Student: The target is a predicted nucleic acid-binding protein from Corynebacterium that contains a PIN domain: MDRKEEPVRVAVDSNLFISLFLDEDENLNDRTEAVLGYDGFDVVLSTLVGIEGVGAVGMRKGASIGPIDNEEIQAARRFFDNADVLWMEVNRKVMLRARDYSTQFVIKPPDATVLACAVESGCEYLFTNDVGLIKHSDSIPGIEICPPPPLTFFPGEEKGFVLPDQPGGEAELPD

The starting binder is a nanobody: QVQLQESGGGLVQPGGSLRLSCAASGTTVSDDSMGWYRQAPGKERELVASINIFGITFYAESVEGRFTISRDNVKNTLYLQMNSLKPEDTAMYYCRDRRYDSWGQGTQVTVSS

Modelled complex:
């Protein structure tokens, strides 16, 4: 992407963080890390992503009668608690838009909510690995829904990003 | 300012192939999300294939595995390679630049014995 002077606002869906924290797909995870570290993007997260990213990690690692507390949950919590991102809250405007997406396009309510947050916050892209959500991209004005860019998109000087599997949260920039 | 000119349509027998071209001016094809759409008589216009600025492609289920979208940045041209053509592929095919919501005039593809 060749944006002249202004970073592009992008949203990142919960399923990319879940893959990242559970180390599920190396290529997808590398691309997600590249998105998070690229200074050409302003990353916006729905507050719902912060909920799903922690909760789904916990359930996959040992779903049982709670409480669930393990290393992956602690890492996910620290990442979101310290994330240097723009947060978009699920407010009434988001609810109204998400409700329309859910009924017009038969998009599951949590997905519709993340999408509505992305649109209401002015994101040009919503990155996800959910093929079912991606197929709606052409029908949704004002935003493109797609997988994270391939690594070849990210040329030269990327800011450093450390995988958040350690206490302390978000990736640190190199000194 | 953005102008798109499609070519390469025509009459072809079932099972045949065609390559559509969309020559662009006023924009660079790699800088914008670009797509091919088609409209058969009496039907709504539908997305056939797209490619975004990241190089990520999308194909309608009805054409996946048979059609390939590509672009040549030197010639500033978007392509649609259409193989294994079927009568249901008969339509007017349009090139679109999503950033500017600009459309070409279309090129007719007719698949008939």
């Amino acid at each position: 992407m060749d944006r002249k002077e202004e970073p592009v606002r992008v949203a990142v869906d919960s399923n990319l963080f879940i893959s990242l924290f559970l180390d599920e797909d190396e290529n997808l995870n590398d691309r997600t890390e590249a998105v998070l570290g690229y200074d050409g993007f302003d990353v916006v997260l729905s507050t719902l992503v912060g909920i799903e990213g922690v909760g789904a990690v916990g359930m996959r690692k040992g779903a049982s009668i709670g409480p669930i507390d393990n290393e992956e949950i602690q890492a996910a919590r620290r990442f979101f608690d310290n994330a240097d991102v723009l947060w978009m809250e699920v407010n009434r405007k988001v609810m109204l838009r998400a409700r329309d997406y859910s009924t017009q396009f038969v998009i599951k309510p949590p997905d519709a909510t993340v999408l509505a947050c992305a649109v209401e916050s002015g994101c040009e892209y919503l990155f996800t690995n959910d093929v079912g959500l991606i197929k709606h991209s052409d029908s949704i004005p004002g935003i493109e829904i797609c997988p994270p860019p391939p690594l070849t998109f990210f040329p030269g000087e990327e800011k450093g990003f450390v995988l958040p599997d350690q206490p302390g949260g978000e990736a640190e920039l190199p000194d | 300012q953005v102008q798109l000119q499609e070519s390469g349509g025509g009459l072809v027998q079932p099972g045949g192939s065609l390559r559509l071209s969309c020559a662009a001016s006023g924009t660079t094809v790699s800088d914008d999300s670009m797509g091919w759409y088609r409209q058969a008589p009496g039907k709504e216009r539908e997305l056939v294939a797209s490619i975004n600025i990241f190089g990520i492609t999308f194909y309608a289920e009805s054409v996946e595995g048979r059609f390939t979208i590509s672009r040549d940045n030197v010639k500033n041209t978007l392509y649609l390679q259409m193989n294994s053509l079927k009568p249901e592929d008969t339509a007017m095919y349009y090139c679109r630049d999503r950033r500017y919501d600009s459309w070409g005039q279309g090129t007719q593809v007719t698949v008939s014995s």

Where do they meet?

Tutor: Every structure here is predicted, and every verdict on binding is computed from those structures rather than measured. Numbering runs sequentially along each chain, without an antibody scheme.

The site has a hydrophobic patch, where target Phe41, Tyr125, Phe127, Cys146, Pro147, Pro149 and Phe153 meet the binder's CDR2 loop. It also has a polar region around target Asp138 and Glu144, which meets the binder's framework and all three CDR loops.

Student: What happens on changing binder phenylalanine 54 to leucine, in CDR2?

Tutor: Predicted affinity decreases sharply. Phe54 lies against target Phe41, Tyr125, Phe127, Cys146, Pro149 and Phe153, whereas the leucine variant cannot be placed reliably. With the loop as it stands, the smaller side chain may fill the patch too poorly. The starting design stays.

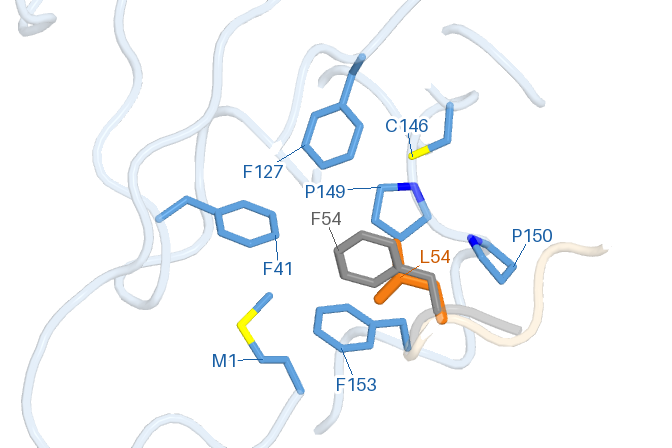
Phenylalanine 54 (gray) to leucine (orange), overlaid on the earlier pose, with target residues including Phe41, Phe127 and Phe153 in blue. Only one of the repeated predictions is pictured each time, with dashes for its possible hydrogen bonds; the text follows the consensus of the predictions, so the two can differ.

Student: And serine 33 to threonine, in CDR1?

Tutor: This variant is predicted to bind better and becomes the best design so far. Threonine keeps serine's hydrogen bond to target Glu144 and also rests against that residue. Its extra methyl group probably adds contact without disturbing the hydroxyl.

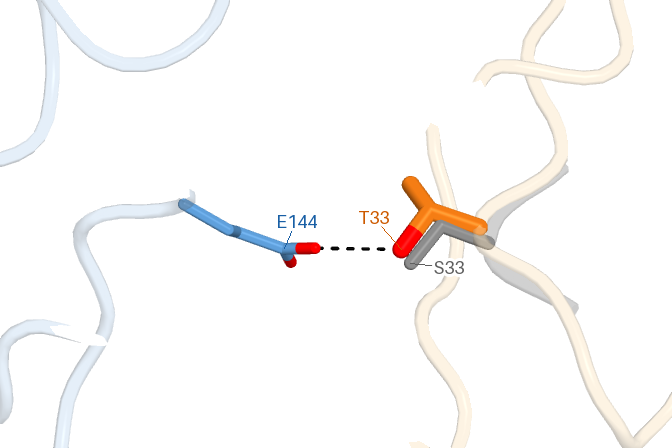
Serine 33 to threonine, beside target Glu144.

Student: What about valine 29 to isoleucine, isoleucine 53 to proline and phenylalanine 54 to leucine together?

Tutor: The combination is computed to be favorable, and all three edits carry forward. Position 29, in CDR1, has no consistent target contact either way. Pro53 only grazes target Tyr125, which Ile53 leans on, and Leu54 covers a smaller patch than Phe54: target Tyr125, Phe127 and Phe153.

Elsewhere, binder Ile56 trades target Pro150 for Pro149, binder Phe58 reaches target Ile134, and target Glu144 gains a salt bridge with binder Arg98 while losing its hydrogen bond and packing with binder Asn52. Proline may shape the loop so that leucine now fits, but no edit can be credited individually.

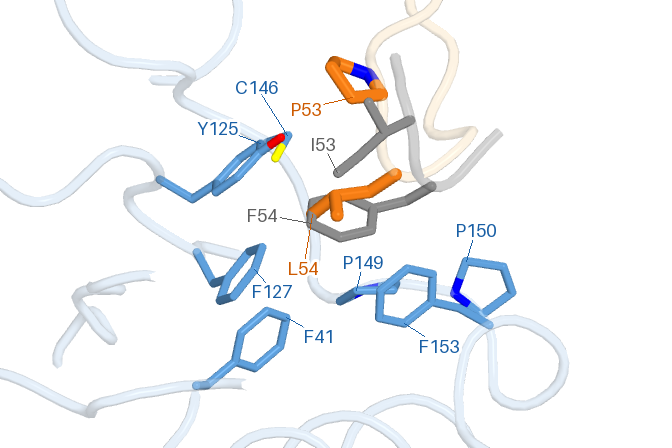
Phenylalanine 54 to leucine and isoleucine 53 to proline, near target Tyr125, Phe127 and Phe153.

Student: Suppose we change proline 53 to leucine, leucine 54 to tyrosine and, in CDR3, arginine 98 to tyrosine?

Tutor: That is expected to hurt greatly, so the edits are dropped. No dependable binding arrangement emerges. In the best design so far, Arg98 hydrogen-bonds to the backbone of target Ser137, Ile140 and Ile143 and pairs with Glu144. Tyrosine is unlikely to reproduce that network, though the CDR2 edits may also contribute.

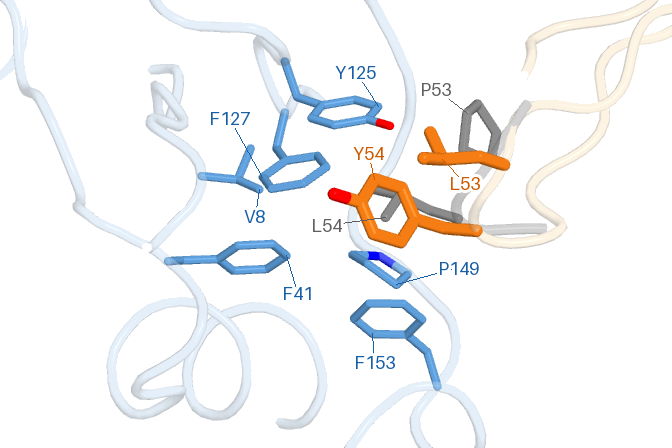
Leucine 54 to tyrosine and proline 53 to leucine, overlaid on the earlier pose near target Phe41, Tyr125 and Phe153.

Student: How does leucine 54 to glycine fare?

Tutor: It is strongly disfavored by the calculation. The side chain that meets target Tyr125, Phe127 and Phe153 is gone, and the binder's placement becomes uncertain. Glycine probably leaves those rings uncovered and may loosen the loop as well. Leucine stays.

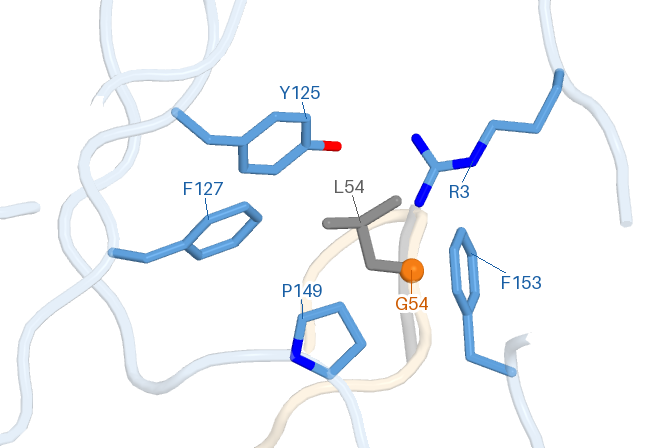
Leucine 54 to glycine, with target Tyr125, Phe127 and Phe153.

Student: What of asparagine 52 to arginine in CDR2, with leucine 54 to valine and arginine 98 to glutamate?

Tutor: This variant is predicted to bind far worse and is set aside. It yields no trustworthy complex, so any cause is an inference. Glutamate brings negative charge toward target Asp138 and Glu144, valine has less reach into the aromatic patch, and arginine may crowd a spot where Asn52 only brushes the target.

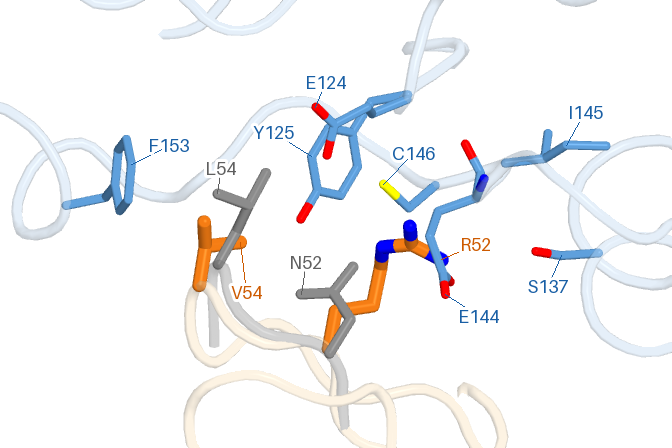
Leucine 54 to valine and asparagine 52 to arginine, overlaid on the earlier pose near target Tyr125, Glu144 and Cys146.

Student: And arginine 98 to phenylalanine alone?

Tutor: Predicted affinity decreases steeply, and the binder has no reliable position. A phenyl ring can neither donate hydrogen bonds to the target backbone nor form a salt bridge with Glu144. This single edit suggests that bulk cannot replace arginine's polar chemistry, and Arg98 stays.

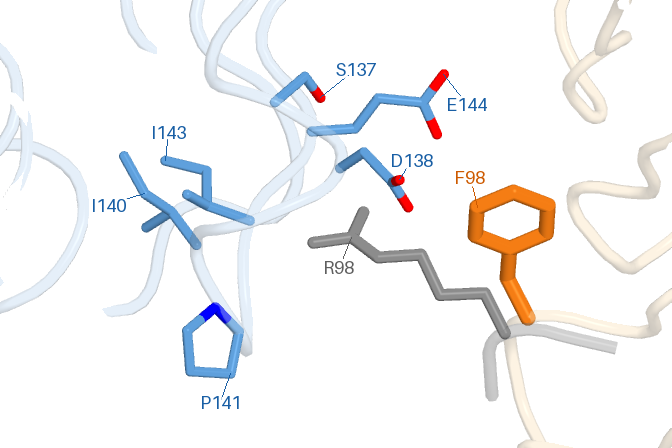
Arginine 98 to phenylalanine, among target Ser137, Ile140, Ile143 and Glu144.

Student: What comes of asparagine 52 to leucine, proline 53 to isoleucine and arginine 98 to serine?

Tutor: Together they are computed to be highly unfavorable, and none is kept. There is no convincing complex to inspect. Serine is polar but probably too short to span the target backbone groups that Arg98 reaches. Binder Asn52 and Pro53 make little contact, yet replacing them could alter the loop.

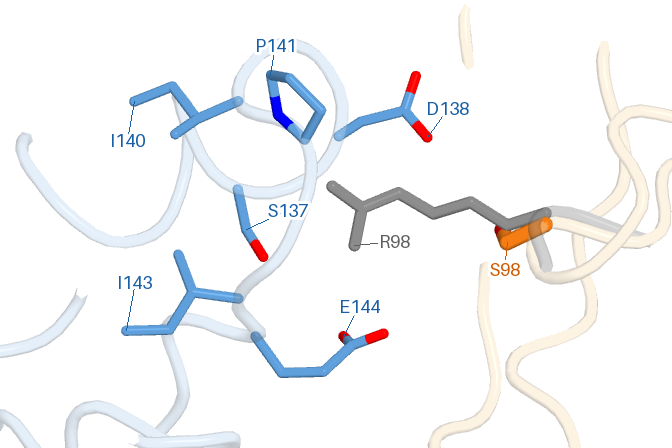
Arginine 98 to serine, overlaid on the earlier pose near target Ser137, Ile140 and Ile143.

Student: How about threonine 33 to isoleucine, isoleucine 56 to valine and arginine 96 to glutamine?

Tutor: These are expected to hurt badly, leaving the best design so far unchanged. In CDR3, Arg96 forms a salt bridge with target Asp138, while Gln96 makes no lasting contact. Ile33 still touches target Glu144 but lacks threonine's hydrogen bond. In CDR2, Val56 retains target Cys146, Pro147 and Pro149.

Binder Asn52 regains its hydrogen bond to Glu144, but binder Tyr37 and Phe58 lose packing against target Asp138 and Lys135, respectively, and Arg98 loses its bond to the Ser137 backbone. The missing polar contacts are plausible causes.

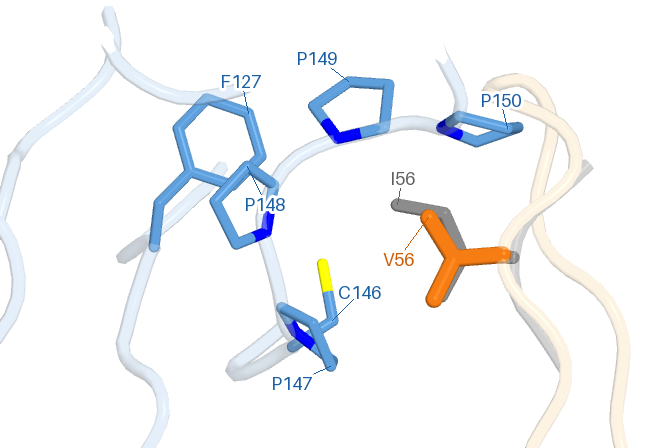
Isoleucine 56 to valine, beside target Cys146, Pro147 and Pro149.

Student: And threonine 33 to serine, proline 53 to isoleucine and leucine 54 to phenylalanine?

Tutor: That set is predicted to bind much worse and is discarded. It restores the starting design except for Ile29. Phe54 spreads across the hydrophobic patch again, Ile53 meets target Tyr125 and Asn52 bonds to Glu144. However, position 33 loses its packing against Glu144, Arg98 loses its salt bridge, and binder Ile56 and Phe58 release target Pro149 and Ile134, respectively. Broader contact at one position need not improve the whole interface.

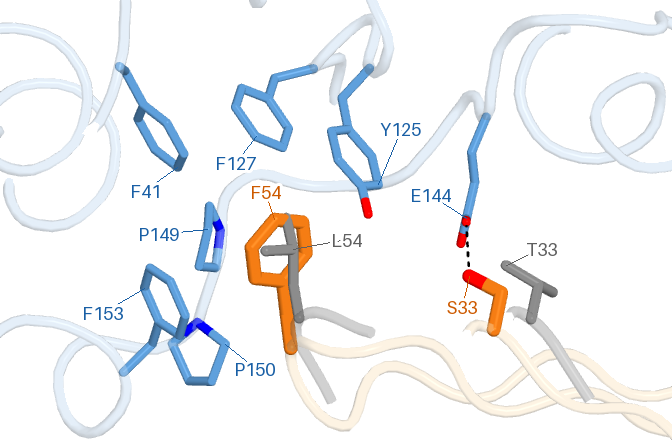
Leucine 54 to phenylalanine and threonine 33 to serine, with target Phe41, Tyr125, Phe127 and Glu144.

Student: What does isoleucine 56 to valine do by itself?

Tutor: Predicted affinity increases, making this the best design so far. Valine, one carbon smaller, keeps the contacts with target Cys146, Pro147 and Pro149, and binder Asn52 gains a hydrogen bond to target Glu144. Perhaps the loop settles more closely. This also points to the edits at 33 and 96, singly or jointly, as the trouble in the earlier variant containing Val56.

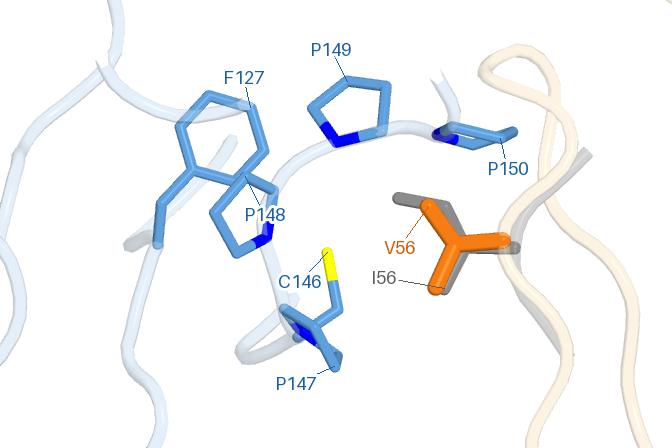
Isoleucine 56 to valine, against target Cys146, Pro147 and Pro149.

Student: What about arginine 98 to tyrosine alone?

Tutor: The calculation heavily disfavors it, so arginine remains. The hydrogen bonds to the backbone of target Ser137, Ile140 and Ile143 vanish, and Tyr98 finds no stable partner. The binder also shifts: its Tyr37 loses hold of target Asp138, and its Thr33 no longer nestles against Glu144. Arg98 seems to help position the wider interface.

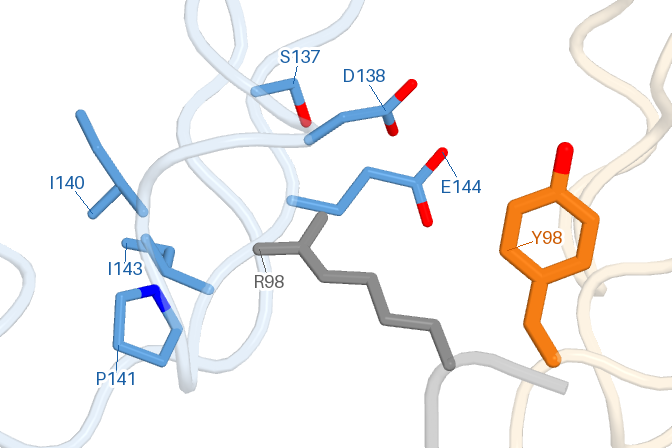
Arginine 98 to tyrosine, near target Ser137, Asp138, Ile140 and Ile143.

Student: Suppose the edits are proline 53 to valine, leucine 54 to isoleucine and arginine 96 to asparagine?

Tutor: They are computed to be very unfavorable and are not carried forward. The binder cannot be placed with confidence. In the best design so far, Leu54 contacts target Phe41, Tyr125, Phe127, Pro149 and Phe153, and isoleucine's different branching may fit less well. Losing proline's constraint or Arg96's salt bridge with target Asp138 could matter too.

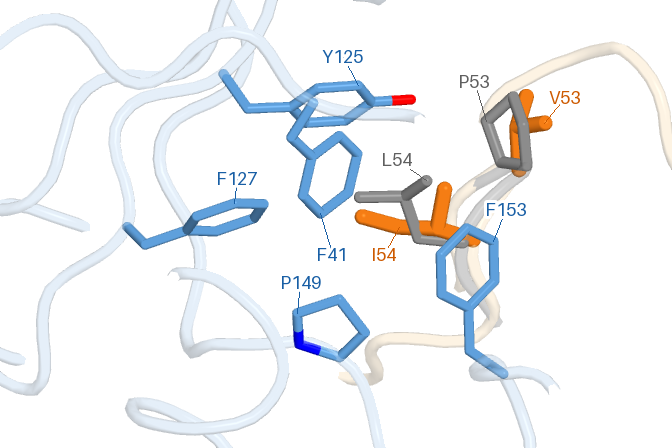
Leucine 54 to isoleucine and proline 53 to valine, with target Tyr125, Phe127 and Phe153.

Student: And leucine 54 to lysine?

Tutor: That variant is predicted to bind far worse, with no well-defined complex. Lysine would put a charge among the target rings that leucine covers, probably at a high cost in lost hydration. Leu54 is retained.

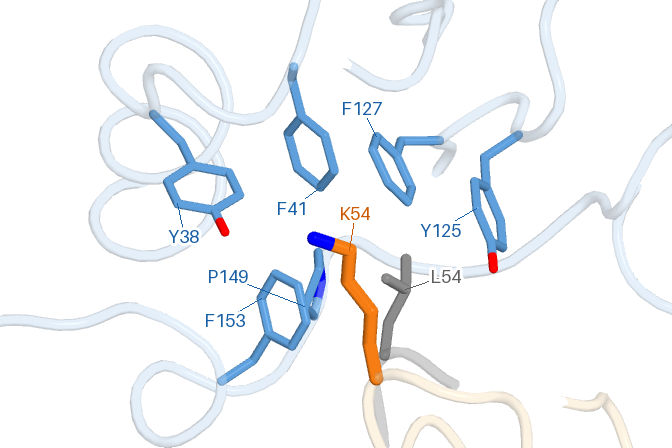
Leucine 54 to lysine, overlaid on the earlier pose near target Phe41, Tyr125 and Phe127.

Student: What follows from proline 53 to alanine, leucine 54 to phenylalanine and glycine 55 to leucine?

Tutor: Predicted affinity decreases, so CDR2 stays as it is. Ala53, like proline, only skims the target. Phe54 adds target Val8, and Leu55 lies against Pro150 and Phe153, where glycine hardly reaches Pro150. Binder Arg98 gains a hydrogen bond to target Ser137, while binder Phe58 loses Ile134. These mostly added contacts do not readily explain the result.

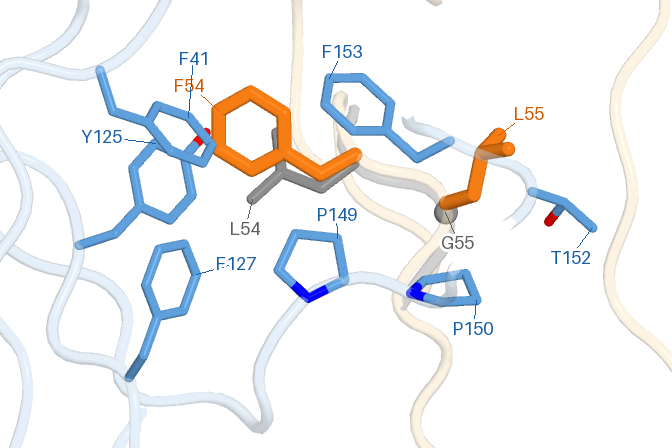
Leucine 54 to phenylalanine and glycine 55 to leucine, near target Phe41, Pro150 and Phe153.

Student: How does phenylalanine 58 to isoleucine fare, in CDR2?

Tutor: Predicted affinity is about unchanged, and the edit is not adopted. Either side chain rests on target Ile134, suggesting that an aromatic ring is optional here. Binder Arg98 gains a hydrogen bond to target Ser137, and binder Leu47 loses contact with Asp138.

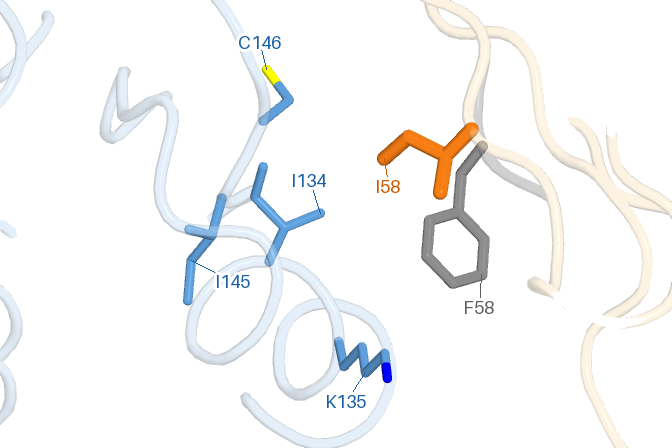
Phenylalanine 58 to isoleucine, beside target Ile134 and Lys135.

Student: Which design is best overall?

Tutor: It combines valine 29 to isoleucine, serine 33 to threonine, isoleucine 53 to proline, phenylalanine 54 to leucine and isoleucine 56 to valine. It has a confidently modelled interface and is predicted to bind far better than the start: QVQLQESGGGLVQPGGSLRLSCAASGTTISDDTMGWYRQAPGKERELVASINPLGVTFYAESVEGRFTISRDNVKNTLYLQMNSLKPEDTAMYYCRDRRYDSWGQGTQVTVSS

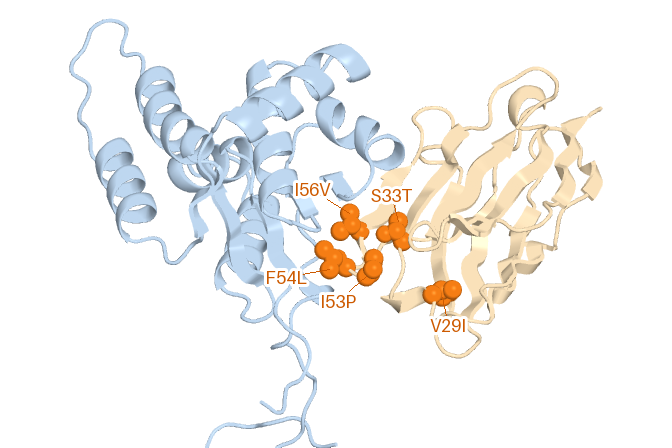
The whole final complex, with the target pale blue, the binder pale orange and side chains that differ from the start as orange spheres.

Student: So what does this target want from a binder?

Tutor: In the polar region, the predictions favor arginine at binder position 98, bonding to the target backbone at Ser137, Ile140 and Ile143. They also favor keeping Arg96 opposite target Asp138, although it is only ever replaced alongside other edits. Framework Tyr37 and Leu47 meet the same aspartate, while binder Thr33 and Asn52 offer hydrogen bonds to target Glu144.

For hydrophobic contacts, they favor leucine at binder position 54, provided it comes with the Pro53 and Ile29 pair, a compact valine at 56, and either phenylalanine or isoleucine at 58. They disfavor glycine or lysine at 54 and aromatic replacements for Arg98, and they give no reason to expect that a bulkier CDR2 binds better simply because it touches more.